User: What surface of the target does this minibinder cover? The target is a stress-response A/B barrel domain-containing protein from Eurotiales.

Target sequence: MPVYHIVLFHLKPEVTDTQIAEWSAMAKSQLGQVPGLLSIEANKPLPVSVSLTKGYDMALVAVLEGPEFVEGYSKYAASQAQAFRERLFDDTIAFDLQF

Starting binder: SVEIMRVIREIKRFVAENKQNFSPRLLAAVEKLQRYIENGNLDAQGKGFLYLSVLALLLKGLPKGSEPYKQVVALKAKLDQALEDHEAAKRAAN

Computed backbone of the complex, before any changes:
């Protein structure tokens, strides 16, 4: 059964839209590269939602083939994005749900 | 690193030596995933992280408490340690 792998990122104060676009492009480039990854989106909230985000103004939503891919994918993805994560984000929340 | 690749080789050997203990469906899924990882242009750490998915497939597909299952648990412990040691070495070098 597939899984939504959801990560919310709290942005550091000085992060620009250009930096966010670069990270989003890198995250999306994993599609077709990483086993078990069926789809991925990485974006800012819609303007209507910004007041509700509590500062977590960047999200990644990945669809994985099953729960067996969660640990391997999440650790791999974090390692590949380490430089971005260190510059852009000061906190993260991860949430995985099966559907 | 050298230790991560050593554990990956142990996992590959385990799969090759235990094919008869896997259902055809499990074996096909494991071999497909191994091929995908090996065809990628990944360093040892990347392969190690994705080999966690190989081990998770095996744990899902093997009877709990069976001898092959216990061997996979031991292999996962080895891979976890090798990955952690690699991360620690990277932090110390920076």
């Amino acid at each position: 059964m597939p899984v939504y792998h959801i990560v919310l990122f709290h942005l550091k104060p000085e992060v620009t839209d250009t930096q966010i676009a670069e990270w989003s492009a890198m995250a999306k480039s994993q599609l077709g590269q990483v086993p078990g990854l069926l789809s991925i989106e990485a974006n800012k909230p819609l303007p209507v939602s910004v007041s509700l985000t509590k500062g977590y103004d960047m999200a990644l939503v990945a669809v994985l083939e099953g729960p067996e891919f969660v640990e391997g994918y999440s650790k791999y993805a974090a390692s590949q994005a380490q430089a971005f994560r260190e510059r852009l984000f000061d906190d993260t929340i991860a949430f995985d749900l099966q559907f | 690193s050298v230790e991560i690749m050593r554990v990956i080789r142990e996992i590959k050997r385990f799969v090759a030596e235990n094919k008869q203990n896997f259902s055809p469906r499990l074996l096909a899924a494991v071999e497909k995933l191994q091929r995908y990882i090996e065809n990628g242009n990944l360093d040892a750490q990347g392969k190690g992280f994705l080999y966690l998915s190989v081990l998770a497939l095996l744990l899902k597909g093997l009877p709990k408490g069976s001898e092959p299952y216990k061997q996979v648990v031991a292999l996962k412990a080895k891979l976890d340690q090798a990955l952690e040691d690699h991360e620690a070495a990277k932090r110390a070098a920076n």

Expert: It covers a target loop, Gly32 to Pro35, and a helical stretch from Glu68 to Ser79. The binder's second helix meets the loop, its third lies along the helical stretch, and its Lys60 and Lys76 form salt bridges with target Glu68 and Glu71. All structures and binding changes here are computed predictions, not measurements.

User: If we make p.Leu42His/p.Gly46His in the binder, do we lose affinity?

Expert: No, we gain predicted affinity, and this design becomes the running best. In a binder loop, His42 rests against target Tyr76 as leucine does. In the third helix, Gly46 only grazes that tyrosine, whereas His46 packs against it and hydrogen-bonds to target Ser79. Binder Tyr36 loses its hydrogen bond to the backbone of target Gln33. The changes come together, so neither can take the credit alone.

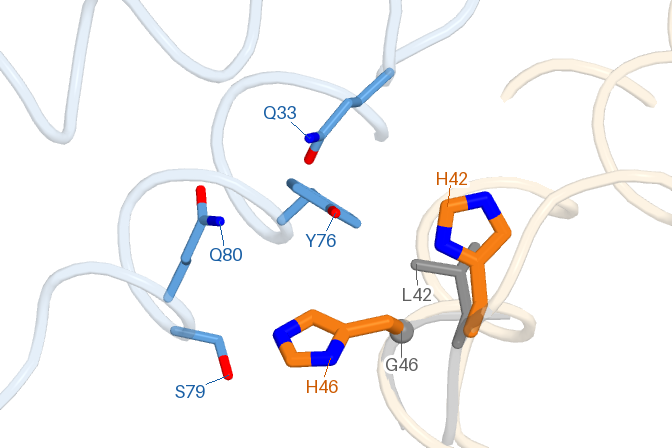
The p.Leu42His/p.Gly46His changes near target Gln33, Tyr76 and Ser79, with old side chains gray, new ones orange and target residues blue. Only one of the repeated predictions is pictured each time, with dashes for its possible hydrogen bonds; some don't hold up in repeat predictions, and the text doesn't count them.

User: True or false: relative to the running best, p.Leu52Met would favor binding.

Expert: False; it is predicted to disfavor binding strongly. Leu52, in the third helix, sits against target Glu71 and Gly72, and with methionine the binder cannot be placed reliably. A branched side chain may fit there better than a longer, flexible one.

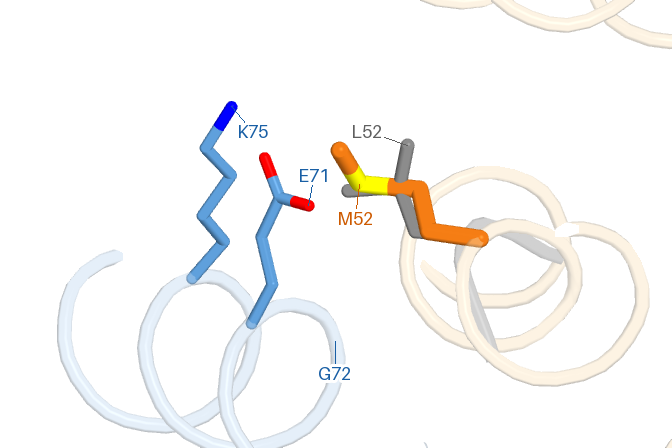
The p.Leu52Met change beside target Glu71, Gly72 and Lys75.

User: Does the p.Ile37Tyr/p.His46Arg design show enhanced affinity over the running best?

Expert: No, predicted affinity is greatly diminished. Beforehand, Ile37 in the second helix just brushes target Pro35, while His46 engages target Tyr76 and Ser79. The new design has no dependable bound arrangement, so contacts cannot tell us which change is responsible.

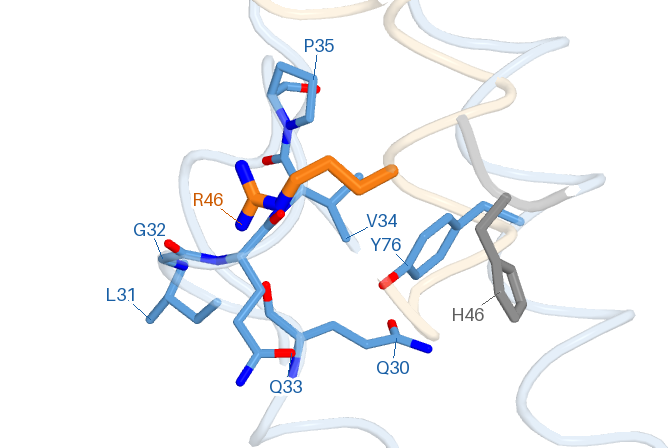
The p.His46Arg change, overlaid on the earlier design's pose, with target Gln33, Pro35 and Tyr76.

User: Do we lose affinity with p.Ala56Ser/p.Lys64Glu?

Expert: No, modelled affinity is kept, though without a gain neither change is carried forward. Ser56 in the third helix lies against target Glu68 just as the similarly small alanine does. Binder loop position 64 makes no lasting target contact with either charge.

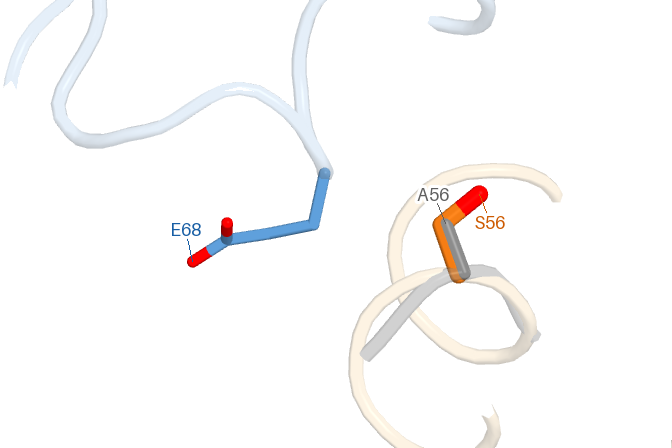
The p.Ala56Ser change next to target Glu68.

User: True or false: p.Phe49His/p.Leu50Lys would favor binding over the running best.

Expert: False; computed binding is far weaker. In the third helix, Phe49 lies across target Lys75, Tyr76 and Ser79, and Leu50 touches target Pro35 and Tyr76. With both replaced, the binder's placement is uncertain. Making this hydrophobic patch polar probably hurts, though the two effects cannot be separated.

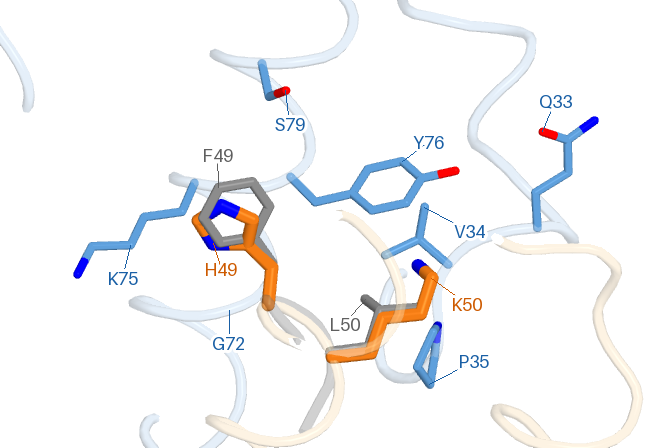
The p.Phe49His/p.Leu50Lys changes, overlaid on the earlier design's pose, near target Pro35, Lys75 and Tyr76.

User: Does p.Ala56Gly enhance affinity over the running best?

Expert: No, expected affinity is diminished. Without alanine's methyl group, position 56 hardly reaches target Glu68, and binder Tyr36 also stops packing against target Val34. Glycine may cost both contact and helix stability.

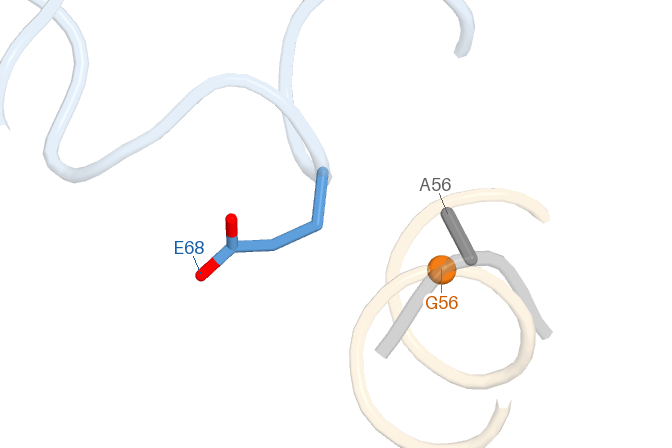
The p.Ala56Gly change beside target Glu68.

User: If we make p.Tyr36Ile, do we lose affinity?

Expert: No, the prediction is a gain, and this design is the new running best. Tyr36, in the second helix, hydrogen-bonds to the backbone of target Gly32 and contacts Val34 and Pro35. Isoleucine gives up that bond but packs along target Gln33, Val34 and Pro35. Binder Ile37 now rests on Pro35 too, and binder Asn41 and His42 hydrogen-bond to target Gln33. The smaller side chain seems to let its neighbors settle against the target loop.

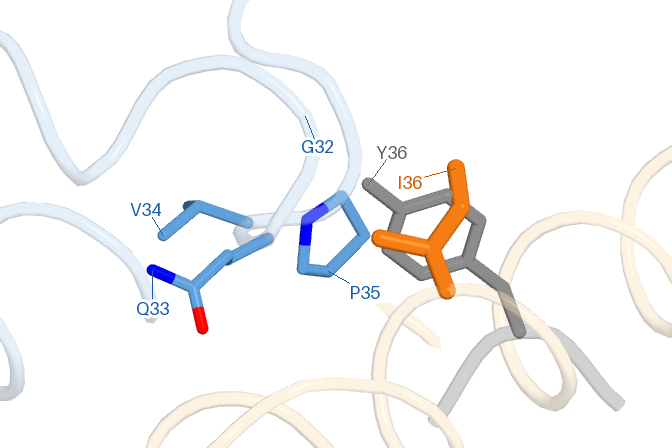
The p.Tyr36Ile change with target Gly32, Gln33, Val34 and Pro35.

User: True or false: relative to the running best, p.Phe49Gly would favor binding.

Expert: False; predicted binding drops steeply. The phenyl ring covers target Lys75, Tyr76 and Ser79, while glycine makes only glancing contact in that area. Binder Gln45 and His46 also trade their hydrogen bonds to Ser79 for simple packing. Binder Leu52 picks up target Lys75, but apparently cannot make up for the ring.

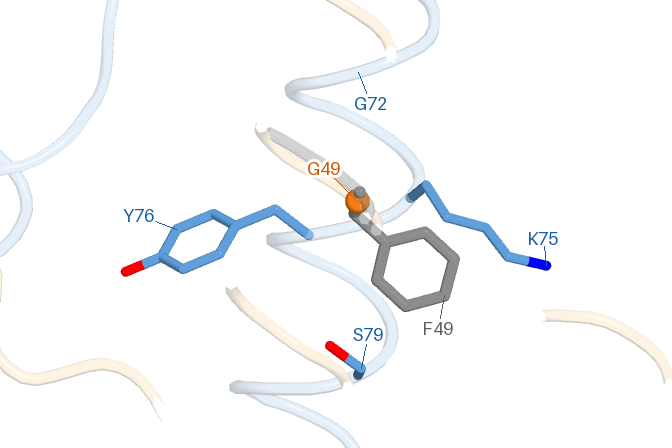
The p.Phe49Gly change near target Lys75, Tyr76 and Ser79.

User: Does the p.Ala56Arg design show enhanced affinity?

Expert: No, modelled affinity is far below the running best. Alanine sits against target Glu68, so arginine might seem to offer a salt bridge, yet no trustworthy complex emerges. Binder Lys60 already pairs with that glutamate, and another positive charge may be unwelcome, but there are no contacts to confirm this.

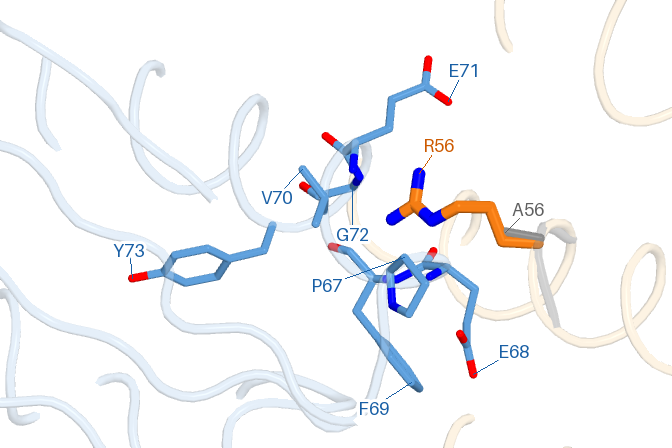
The p.Ala56Arg change, overlaid on the earlier design's pose, near target Glu68, Phe69 and Glu71.

User: Would p.Ser53Asn cost us affinity?

Expert: Yes, predicted affinity falls. Ser53, in the third helix, touches target Phe69. Asparagine keeps that contact, adds packing against target Gly72 and hydrogen-bonds to its backbone. These extra contacts do not explain the loss; perhaps the larger side chain crowds a close approach between helices.

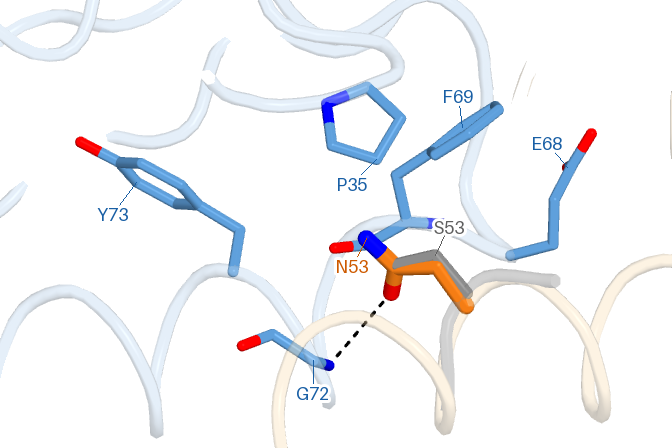
The p.Ser53Asn change beside target Phe69 and Gly72.

User: True or false: p.Leu33Ala would favor binding relative to the running best.

Expert: True, according to the prediction, and the change is carried forward. Leu33, in the binder's second helix, contacts target Pro35 and Phe69, whereas alanine merely skims Pro35. However, binder Leu50 now reaches target Val34, and binder Leu57 reaches Phe69. Trimming one side chain may let the third helix seat more closely.

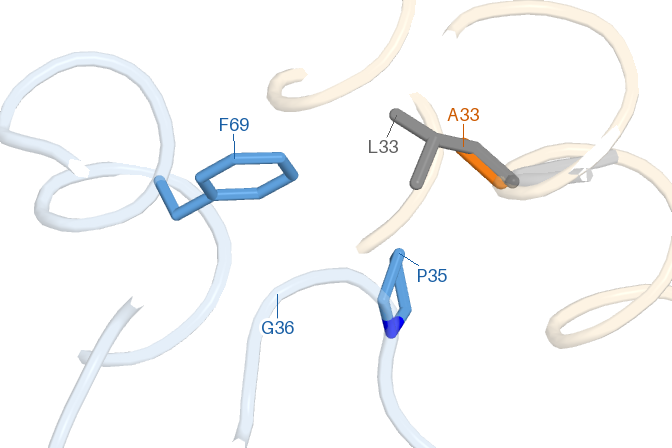
The p.Leu33Ala change near target Pro35 and Phe69.

User: Does p.His46Gly enhance affinity over this running best?

Expert: No, computed affinity is comparable, and His46 stays. Glycine gives up most of the contact with target Tyr76 and Gln80, and neither it nor binder Gln45 hydrogen-bonds to target Ser79. Binder His42 gains a hydrogen bond to Tyr76, which may compensate. In this setting, the side chain at 46 looks dispensable.

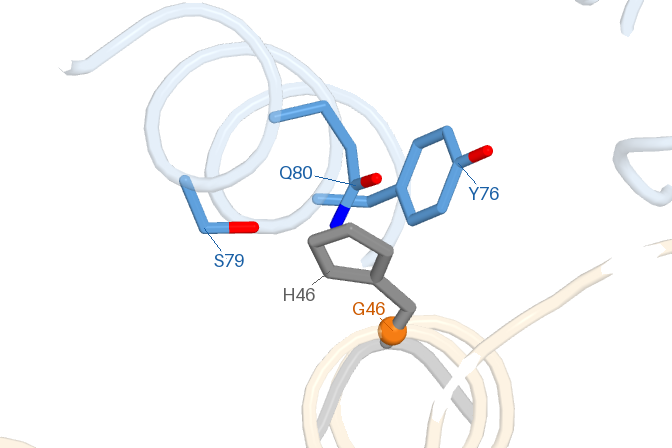
The p.His46Gly change with target Tyr76, Ser79 and Gln80.

User: If we make p.His46Gly/p.Ala56Met, do we lose affinity?

Expert: No, affinity is predicted to hold, leaving the running best unchanged. The contacts around Gly46 shift as in the previous design, and Met56 takes alanine's place against target Glu68. Since a long, uncharged side chain is tolerated, length alone is unlikely to explain arginine's result there.

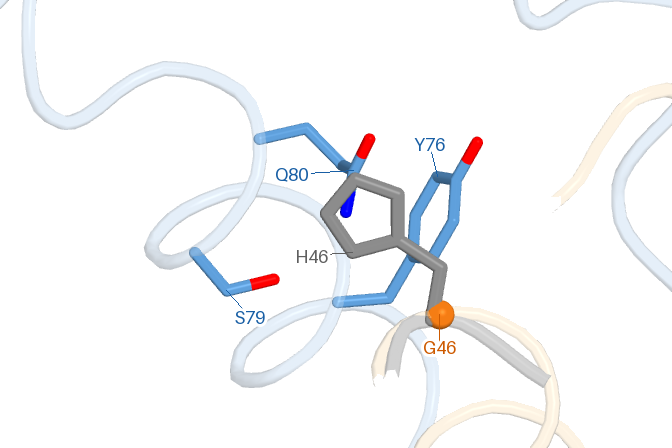
The p.His46Gly change beside target Tyr76, Ser79 and Gln80.

User: True or false: relative to the running best, p.Leu57Asn would favor binding.

Expert: False; modelled binding is about the same, so Leu57 remains. This third-helix leucine leans on target Glu68 and Phe69, which asparagine scarcely reaches. Binder Lys60 adds packing against Glu68, possibly offsetting the loss.

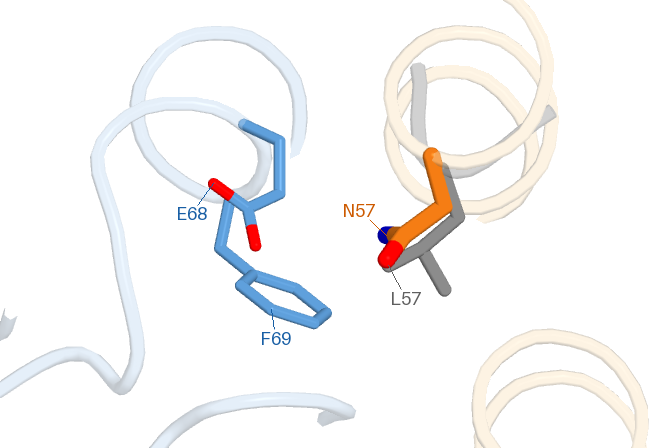
The p.Leu57Asn change next to target Glu68 and Phe69.

User: Does the p.Phe49Tyr design show enhanced affinity over the running best?

Expert: No, expected affinity is comparable, and Phe49 is retained. Tyrosine covers the same target residues, Lys75, Tyr76 and Ser79. Set beside the glycine result, this suggests that the ring does the work and the hydroxyl adds little.

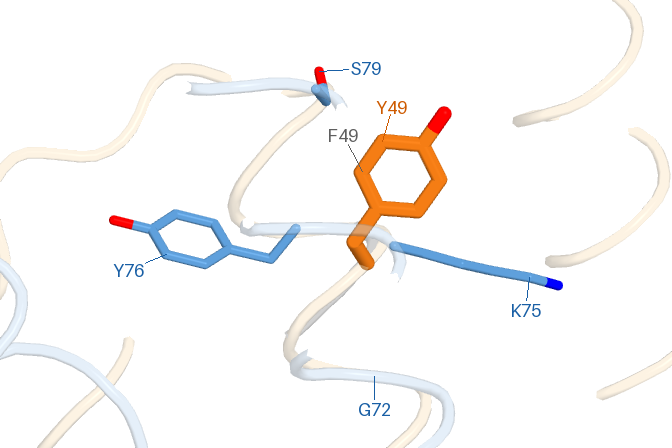
The p.Phe49Tyr change with target Lys75, Tyr76 and Ser79.

User: Do we give up affinity with p.Gln45Asn/p.His46Tyr?

Expert: No, predicted affinity is kept, and so is the running best. In the third helix, shortening Gln45 to asparagine removes its hydrogen bond to target Ser79. Tyr46 also lacks histidine's bond to that serine, but packs against it along with target Tyr76 and Gln80. Binder Glu87 bonds to Ser79 instead, so the serine's partners appear interchangeable.

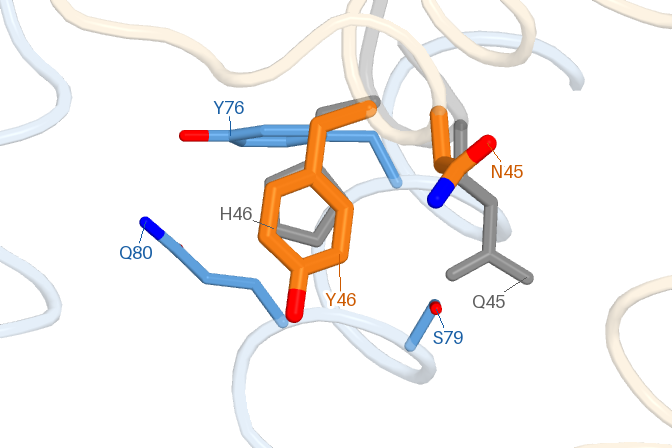
The p.Gln45Asn/p.His46Tyr changes near target Tyr76, Ser79 and Gln80.

User: True or false: p.Ile37Trp/p.Leu50Tyr would favor binding over the running best.

Expert: False; it is expected to weaken binding greatly. Trp37 loses isoleucine's hold on target Pro35. Tyr50 keeps leucine's contacts with target Val34, Pro35 and Tyr76, and adds packing and a hydrogen bond at target Gln33, but binder Asn41 and His42 lose their bonds to that residue. The added bulk may displace the binder loop, though neither change can be blamed alone.

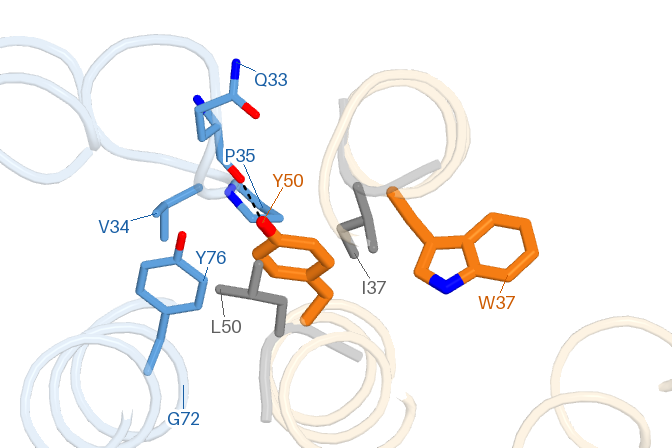
The p.Ile37Trp/p.Leu50Tyr changes with target Gln33, Val34, Pro35 and Tyr76.

User: Does p.Asn41His enhance affinity over the running best?

Expert: No, computed affinity is similar, and the change is not adopted. This binder loop residue hydrogen-bonds to target Gln33 through its own backbone both before and after, which is probably why the swap matters little.

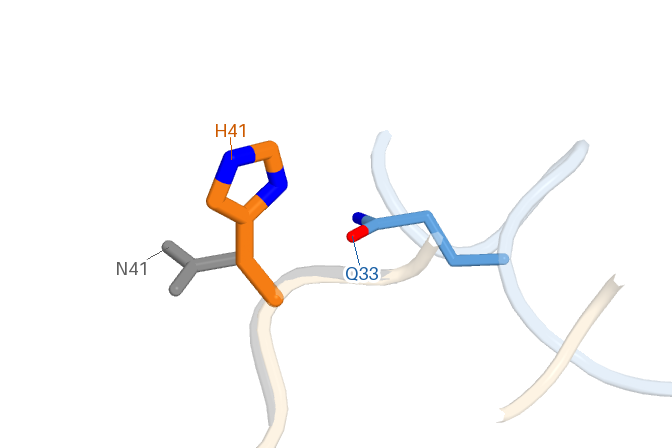
The p.Asn41His change beside target Gln33.

User: Which design is best overall?

Expert: The one carrying p.Leu33Ala/p.Tyr36Ile/p.Leu42His/p.Gly46His. It is predicted to bind far better than the start, and its interface is modelled with confidence.

Its sequence: SVEIMRVIREIKRFVAENKQNFSPRLLAAVEKAQRIIENGNHDAQHKGFLYLSVLALLLKGLPKGSEPYKQVVALKAKLDQALEDHEAAKRAAN

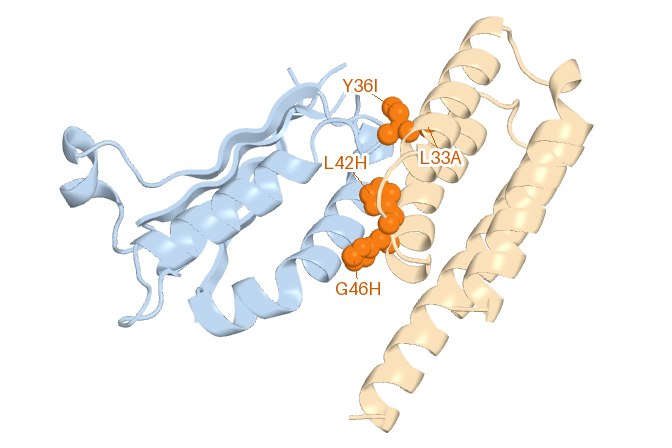
The whole final complex, with the target pale blue, the binder pale orange and side chains that differ from the start as orange spheres.

User: What does this target want from a binder?

Expert: The predictions favor a hydrophobic center on the binder's third helix: an aromatic ring at 49 over target Lys75 and Tyr76, leucine at 52 against target Glu71 and Gly72, and probably leucine at 50. Near target Pro35 they prefer modest size, with alanine at binder position 33 and isoleucine at 36, apparently leaving room for binder Asn41 and His42 to hydrogen-bond to target Gln33. Serine suits binder position 53 better than asparagine. The salt bridges to target Glu68 and Glu71 persist, though no change tests them, and binder positions 41, 45, 46 and 57 allow some variety.

The predictions disfavor glycine at binder positions 49 or 56, methionine at 52, and arginine at 56, despite the nearby glutamate. Judged only as pairs, they also disfavor polar residues at 49 and 50, large aromatics at 37 and 50, and tyrosine at 37 with arginine at 46. Across this surface, they appear to favor a close fit over extra bulk or an extra hydrogen bond.